# Fitting a nanobody to a mixed surface on a nucleotidyltransferase domain

How does a binder cover greasy side chains when charged ones sit right beside them? Burying the first is favorable, while stripping water from the second is costly unless they find new partners. That is the problem at this largely helical site on a nucleotidyltransferase domain-containing protein from Chloroflexota.

Target sequence: MQKRRTQLEAKFGRAWQVAEQGAALLKSEFGAERVAVFGSLLAPNLFHHRSDVDLAVWGLPEDDYFRAVGRLQSLDGQISVDLVVVEMASPRLQKKIAHEGKLL

Starting nanobody: QVQLQESGGGLVEAGGSLRLSCLGSGLISRFKERGWFRQAPGKEREFVASIATKTGKKNYADSVKGRFTISRDNAKNTVYLQMSSLKPEDTAVYYCAGHSRDRPTVWGQGTQVTVSS

The two are predicted to dock like this:
């Protein structure tokens, strides 16, 4: 219905804001080299009310993964963020991010 | 595989102390970082503390700095969270976690900490 679609569109907009805020945070606070978004945020037809923001990061210090996750998850109480360190990801996931991801 | 099991939770008066333990079994040497998160009723799980495997670097959430200390005992495959000066807002289920290359974060089952005023 119209109300449900409008709420999903608003959540999609907030999710993009979280993705951009997360990328800036990772670069400024953690010294990340690059950040990309991937997954359902790039495919609006797959985005739904329980969709996460999927971020890929290059150059995140190895010692800071859990602190970075904590900072990202604090950006919005209703938007979950998953963080993938590309250097540590499987080859399959690295290829997916390289082909489908959008640098921020 | 890898499993994490927390212990040491309980009821404690405000101002008191508790020491949580996180016993690891399996290929825990693959962890790059081990840590603690907590989740209060009706809230999102939040970061508390972590320790890096290679460097030993420790990180803390601002809300617990100066009161909580993370440490490890590699011989016992155990990570600890020493909690001091406990406050009612520290009441939560505490989860230990391990992060490794190419694998999802491993979570323990959680242990309840309740701080009474």
């Amino acid at each position: 219905m119209q109300k449900r679609r409008t709420q999903l569109e608003a959540k999609f907009g907030r999710a993009w804001q979280v993705a951009e805020q997360g990328a800036a945070l990772l670069k400024s606070e953690f010294g990340a080299e690059r950040v990309a978004v991937f997954g359902s945020l790039l495919a609006p037809n797959l985005f739904h009310h329980r969709s996460d923001v999927d971020l890929a990061v290059w150059g995140l210090p190895e010692d800071d993964y859990f602190r970075a996750v904590g900072r990202l998850q604090s950006l919005d109480g209703q938007i979950s963020v998953d963080l993938v360190v590309v250097e540590m990801a499987s080859p399959r996931l690295q290829k997916k991010i390289a082909h489908e991801g959008k640098l921020l | 595989q890898v499993q994490l099991q927390e212990s040491g939770g309980g009821l404690v008066e405000a101002g008191g102390s508790l020491r949580l333990s996180c016993l690891g079994s399996g290929l825990i040497s693959r962890f790059k970082e081990r840590g603690w998160f907590r989740q209060a009723p009706g809230k999102e799980r939040e970061f508390v503390a972590s320790i890096a495997t290679k460097t030993g670097k420790k990180n803390y959430a601002d809300s617990v700095k100066g009161r909580f200390t993370i440490s490890r005992d590699n011989a016992k495959n155990t990570v600890y969270l020493q909690m001091s000066s406990l406050k009612p807002e520290d009441t939560a289920v505490y989860y230990c976690a391990g992060h490794s290359r190419d694998r999802p974060t491993v979570w323990g089952q959680g242990t309840q900490v309740t701080v009474s005023s």

All structures and binding changes here are computed predictions, unconfirmed by measurement. Numbering runs sequentially along each chain, rather than by an antibody scheme. Each variant is built from and compared with the reference, the best design so far. Residues belong to the binder unless marked as the target's.

## 1. T55Y/H99Y

Q: In CDR2, T55 hydrogen-bonds to target D63. In CDR3, H99 packs against target Y65, F66 and M88. Is predicted binding lost with T55Y/H99Y?

A: Yes, it declines sharply. No reliable pose emerges, and either replacement could be responsible.

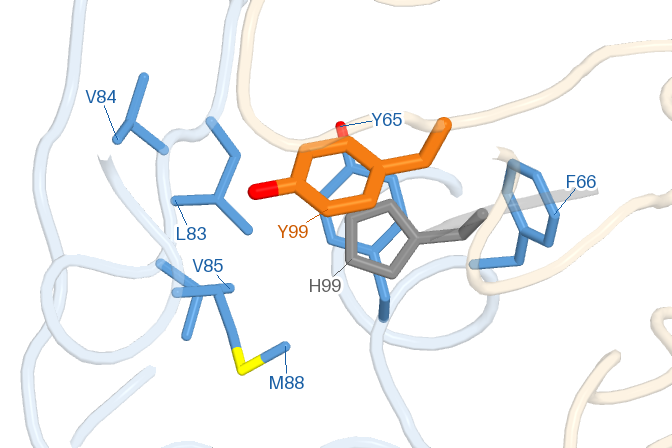
H99Y, with the old side chain gray, the new one orange, and target residues including Y65, F66 and M88 blue. Dashes in these pictures mark polar contacts in a single prediction; some don't hold up in repeat predictions, and the text doesn't count them.

## 2. K57P/G98N

Q: K57 in CDR2 forms a salt bridge with target D64, and G98 in CDR3 grazes target F66. Give a verdict on K57P/G98N: tighter, looser or the same predicted binding?

A: Much looser, with no dependable pose. Proline removes a charge and restricts the backbone, while asparagine needs more room than glycine; either might matter.

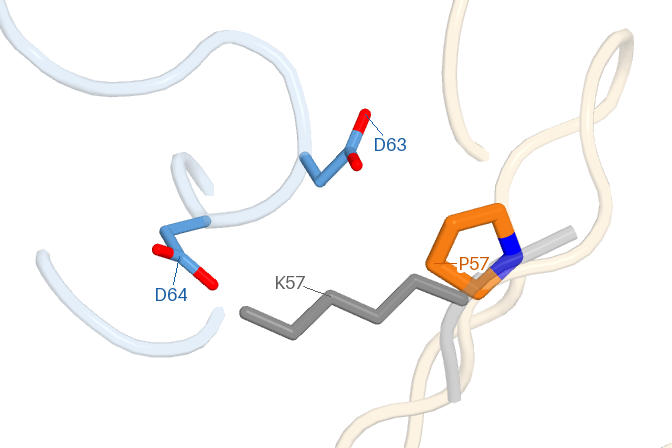
K57P laid onto the reference pose, beside target D63 and D64.

## 3. A52Q/N59R

Q: In CDR2, A52 rests on target D63, while N59 hydrogen-bonds to target D64 and the D63 backbone. Would A52Q/N59R be an upgrade for predicted binding?

A: No, a large downgrade. Q52 finds no steady partner, and R59 holds target D63 but not D64. E33 and T55 lose hydrogen bonds, suggesting that the longer side chains shift the fit.

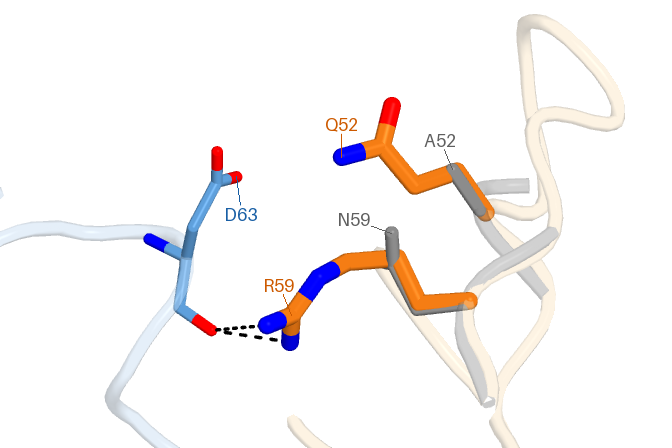
A52Q/N59R near target D63, with the old binder laid onto the new pose.

## 4. R101E

Q: R101 in CDR3 touches target M88 and hydrogen-bonds to the target's E87 backbone. How does predicted affinity change with R101E?

A: It holds steady, and the reference stays. E101 loses the hydrogen bond but still touches target M88, so positive charge here seems dispensable.

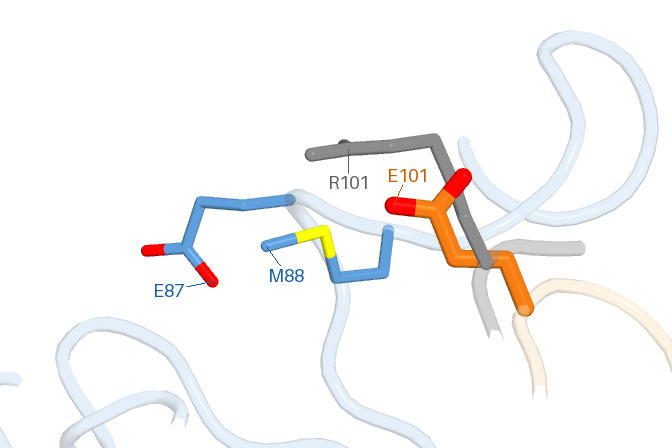
R101E beside target E87 and M88.

## 5. A52T/N59Y

Q: Again, A52 lies against target D63, and N59 bonds to target D63 and D64. Is predicted binding lost with A52T/N59Y?

A: Yes, it declines. T52 only brushes target D63; Y59 bonds to it but gives up D64. E33 and T55 again lose hydrogen bonds, which new contacts elsewhere apparently cannot offset.

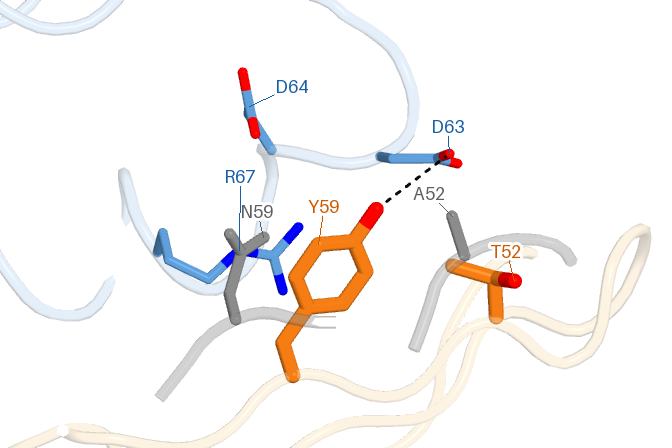
A52T/N59Y with target D63, D64 and R67.

## 6. H99Y

Q: H99 sits against target Y65, F66 and M88. What is the verdict on H99Y alone: tighter, looser or the same predicted binding?

A: Tighter, and this becomes the reference. Y99 keeps the same partners, and its larger ring probably covers them better. That points to T55Y, alone or in combination, as the trouble in variant 1.

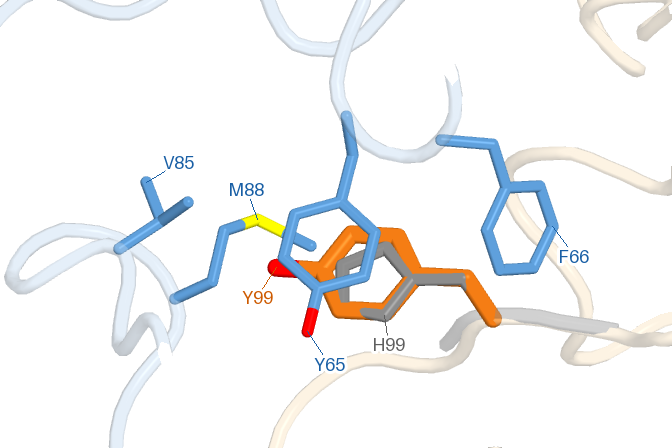
H99Y among target Y65, F66, V85 and M88.

## 7. K57R/Y99F

Q: K57 pairs with target D64, and Y99 packs against target Y65, F66 and M88. Suppose someone swaps in K57R/Y99F. Is that a predicted upgrade?

A: No, a steep downgrade. R57 forms salt bridges with target D63 and D64, and F99 keeps its neighbors, but K32 leaves target M88 and D102 loses its bond to the target's S90 backbone. These contacts do not reveal which replacement is costly.

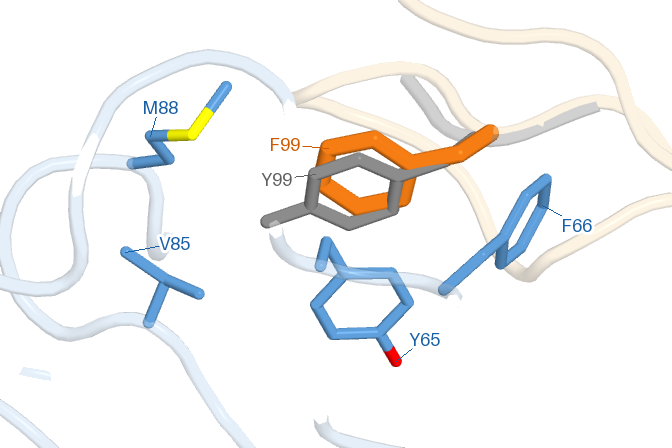
Y99F among target Y65, F66, V85 and M88.

## 8. A52V

Q: A52 touches target D63. Describe the change in predicted affinity from A52V.

A: It falls steeply. V52 makes no steady contact, and T55 and N59 lose their hydrogen bonds to the target. With its present neighbors, the branched side chain may push CDR2 out of place.

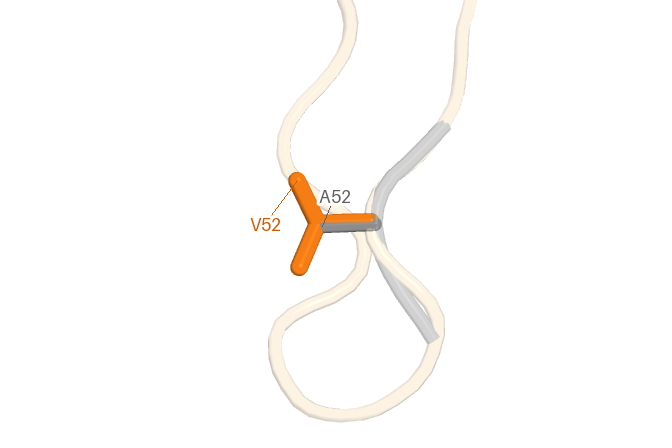
A52V, with the old binder laid onto the new pose and no target residue close enough to draw.

## 9. E33V/A52I

Q: E33 in CDR1 packs on target F66 and hydrogen-bonds to the backbone of target Y65 and F66; A52 touches target D63. Is predicted binding lost with E33V/A52I?

A: No, it is preserved, and the reference stays. V33 keeps target F66, I52 reaches target E62 and D63, and K57 switches its salt bridge to target D63. Added packing may balance the hydrogen bonds lost at positions 33 and 55.

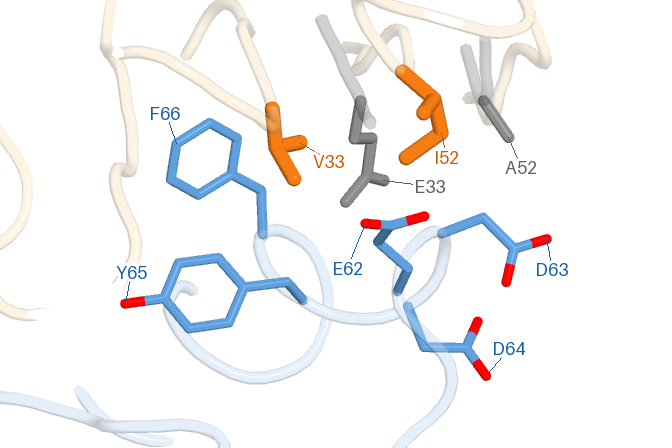
E33V/A52I along target E62 through F66.

## 10. G35D/S50N

Q: G35 in CDR1 lightly touches target F66, and S50 in CDR2 packs against it. Is predicted binding tighter, looser or the same with G35D/S50N?

A: Far looser, without a credible pose. Larger polar groups may crowd the space that the target's ring occupies.

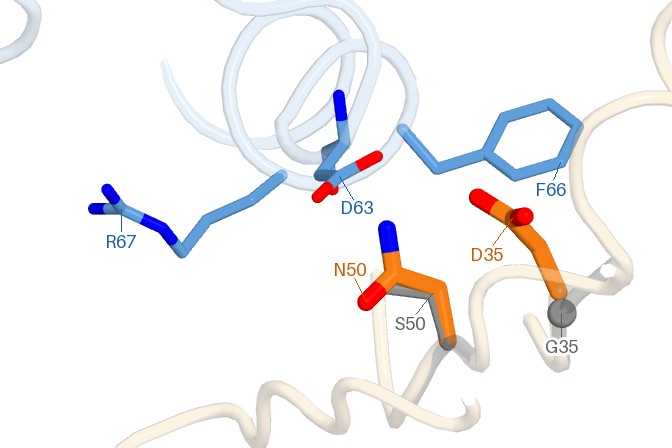
G35D/S50N laid onto the reference pose, near target D63, F66 and R67.

## 11. E33W/D102K

Q: E33 bonds to the backbone of target Y65 and F66, and D102 in CDR3 to that of target M88 and S90. Would E33W/D102K be a predicted upgrade?

A: No, a major downgrade, and the pose becomes uncertain. Tryptophan may be too bulky, or lysine, a hydrogen-bond donor, may be a poor substitute for an acceptor.

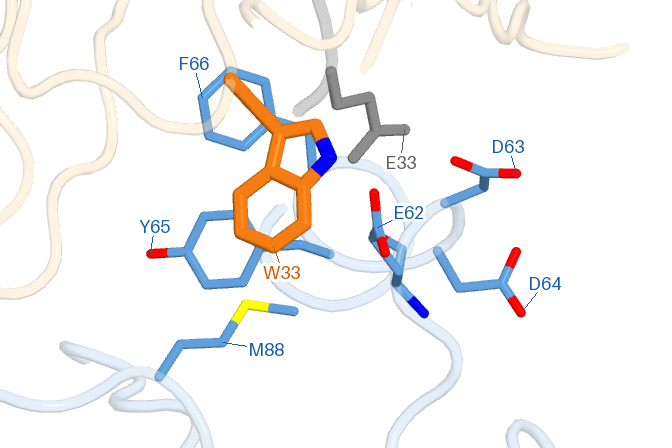
E33W near target E62 through F66 and M88.

## 12. G35R/T105A

Q: G35 skims target F66, and T105 in CDR3 packs against it. What does G35R/T105A do to predicted affinity?

A: It falls sharply, with no trustworthy pose. Arginine could obstruct the target's ring, while alanine offers it less surface. Both variants that enlarge G35 fare badly, though neither changes it alone.

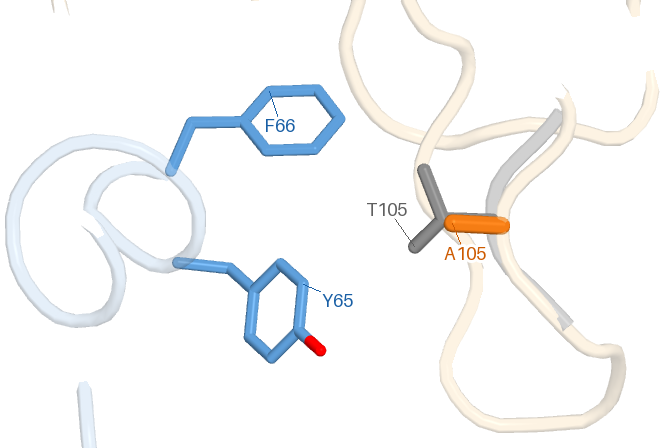
T105A laid onto the reference pose, beside target Y65 and F66.

## 13. E33V

Q: E33 packs on target F66 and bonds to the backbone there and at target Y65. Is predicted binding lost with E33V alone?

A: Yes, it declines. V33 touches target E62 and F66, and Y99 gains a bond to the target's V85 backbone. That apparently does not repay the hydrogen bonds lost at positions 33 and 55.

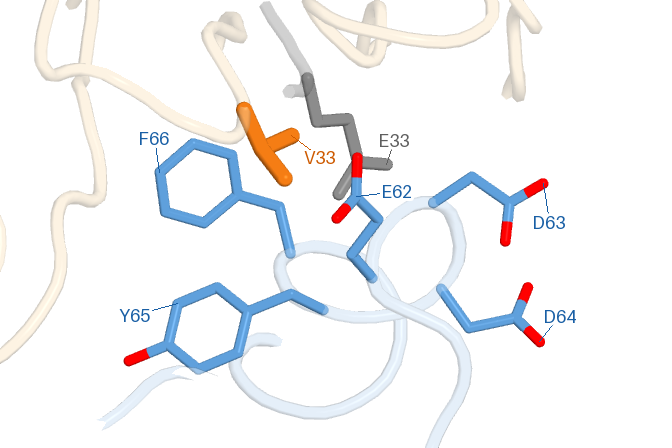
E33V beside target E62 through F66.

## 14. E33V/A52V

Q: E33 still holds the backbone of target Y65 and F66, and A52 touches target D63. Give a verdict on E33V/A52V: tighter, looser or the same predicted binding?

A: Tighter, making this the reference, although each replacement hurts alone. V33 packs on target F66, and V52 on target E62 and D63. Y99 bonds to the target's V85 backbone, and D102 to target S90. Perhaps releasing the glutamate's grip lets the binder settle where V52 fits, and that packing repays the loss.

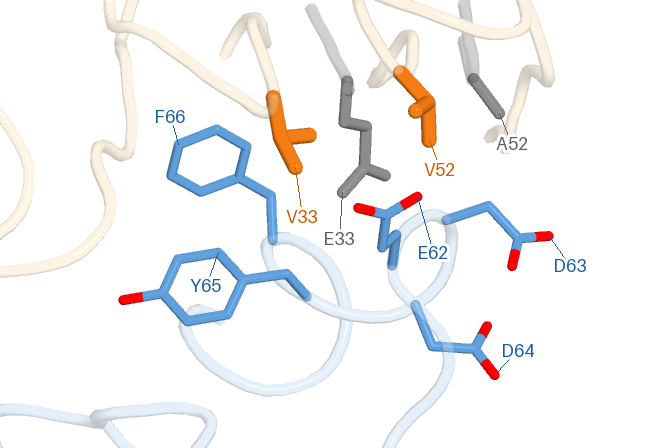
E33V/A52V against target E62 through F66.

## 15. S50I/T105E

Q: S50 and T105 both pack against target F66. Suppose someone swaps in S50I/T105E. Is that a predicted upgrade?

A: No, a severe downgrade, with no convincing pose. Isoleucine may overfill the space, or glutamate may bury an unpaired charge beside the ring.

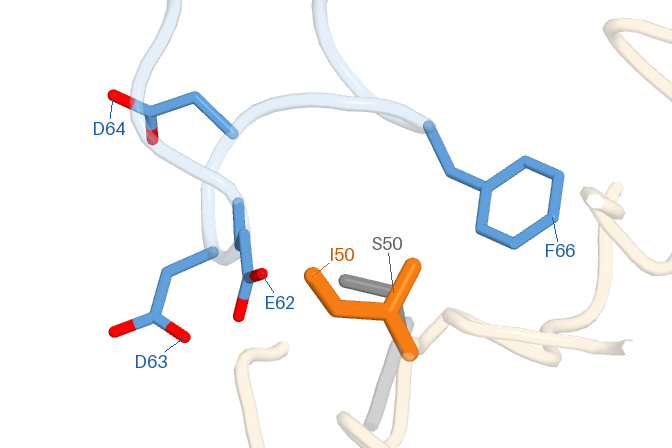
S50I near target E62, D63, D64 and F66.

## 16. K32L/R101Q

Q: K32 in CDR1 touches target M88, and R101 now lies against target S90. Describe the change in predicted affinity from K32L/R101Q.

A: It rises, and both replacements enter the reference. L32 packs on target M88, while Q101 bonds to that residue's backbone and touches target A89 and S90. Leucine plausibly suits methionine, and a neutral amide suits exposed backbone, but their contributions cannot be separated.

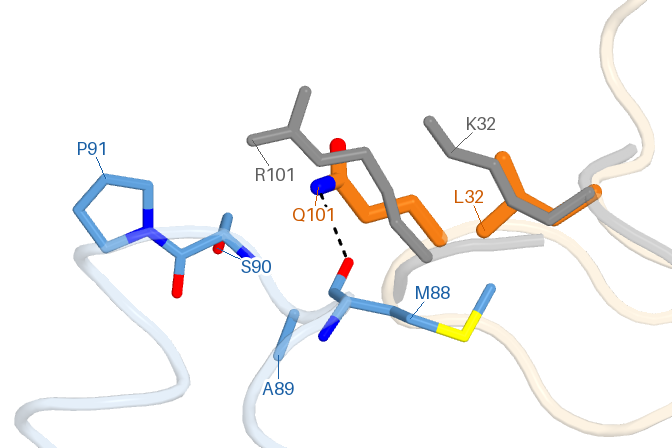
K32L/R101Q beside target M88 through P91.

## 17. L32D/P104L

Q: L32 packs on target M88, and P104 in CDR3 just brushes target D82. Is predicted binding lost with L32D/P104L?

A: Yes, it declines. D32 brings negative charge near target E62, L104 finds no steady partner, and Q101 loses its backbone bond. Repulsion is a likely contributor, though removing proline may also loosen the loop.

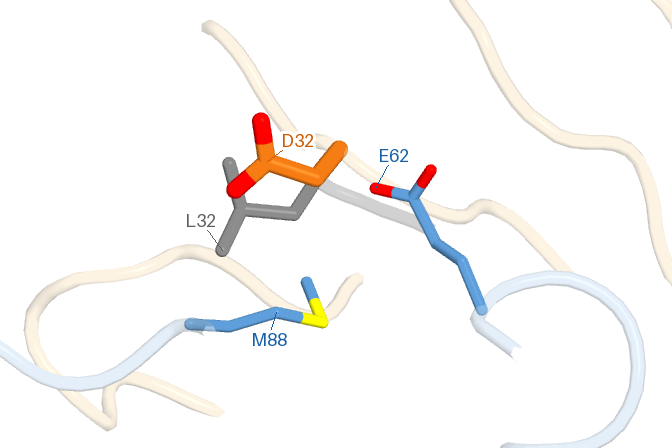
L32D near target E62 and M88.

## 18. T105I

Q: T105 now hydrogen-bonds to target Y65 and packs on target F66. Is predicted binding tighter, looser or the same with T105I?

A: About the same, so threonine stays. I105 packs against target Y65, F66 and V69, apparently an even trade for the hydrogen bond.

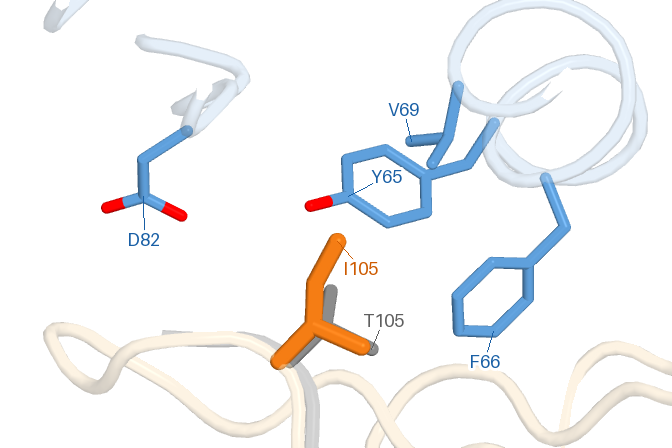
T105I among target Y65, F66, V69 and D82.

## 19. R30S

Q: R30 in CDR1 has no steady contact with the target. Would R30S be a predicted upgrade?

A: No, more of a wash, and the reference stays. S30 finds no partner either, so this position probably lies outside the interface.

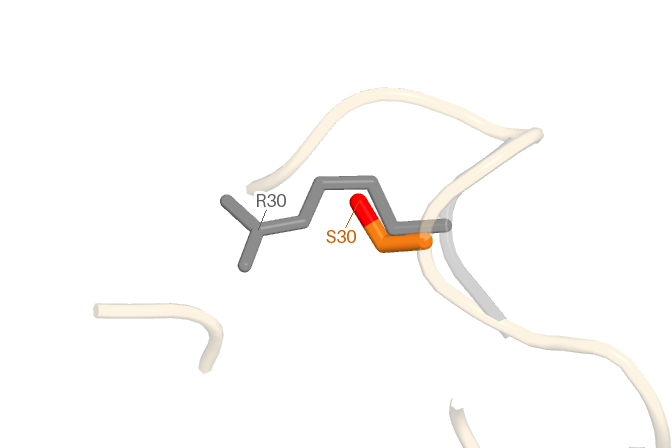
R30S, with no target residue close enough to draw.

## What the predictions favor

The best design is variant 16, carrying K32L/E33V/A52V/H99Y/R101Q. Its interface is modelled with confidence, and its predicted binding is far better than at the start.

Final sequence: QVQLQESGGGLVEAGGSLRLSCLGSGLISRFLVRGWFRQAPGKEREFVASIVTKTGKKNYADSVKGRFTISRDNAKNTVYLQMSSLKPEDTAVYYCAGYSQDRPTVWGQGTQVTVSS

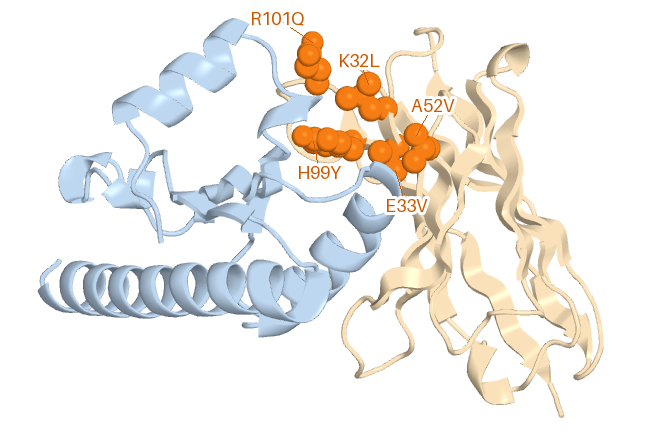
The final complex, with the target pale blue, the binder pale orange, and side chains that differ from the start as orange spheres.

Target F66 is the center, enclosed by binder V33, F37, F47, S50, A97, Y99 and T105. The predictions favor tyrosine at 99, which spans target Y65, F66 and M88 and bonds to the V85 backbone. Position 105 accepts threonine or isoleucine. Positions 35 and 50 seem best kept small, although they are only changed in pairs.

Beside the acidic stretch, target E62 to D64, the predictions favor valines at 33 and 52 together, with K57 supplying a salt bridge and N59 hydrogen bonds. At target M88 to S90, they favor nonpolar L32 alongside neutral Q101, with D102 bonding to the serine.

The things to avoid are bulk or charge crowded around target F66, an acid near target E62, and either valine without the other. Extra contacts alone do not ensure better predicted binding, and a replacement's value can depend on what changes with it.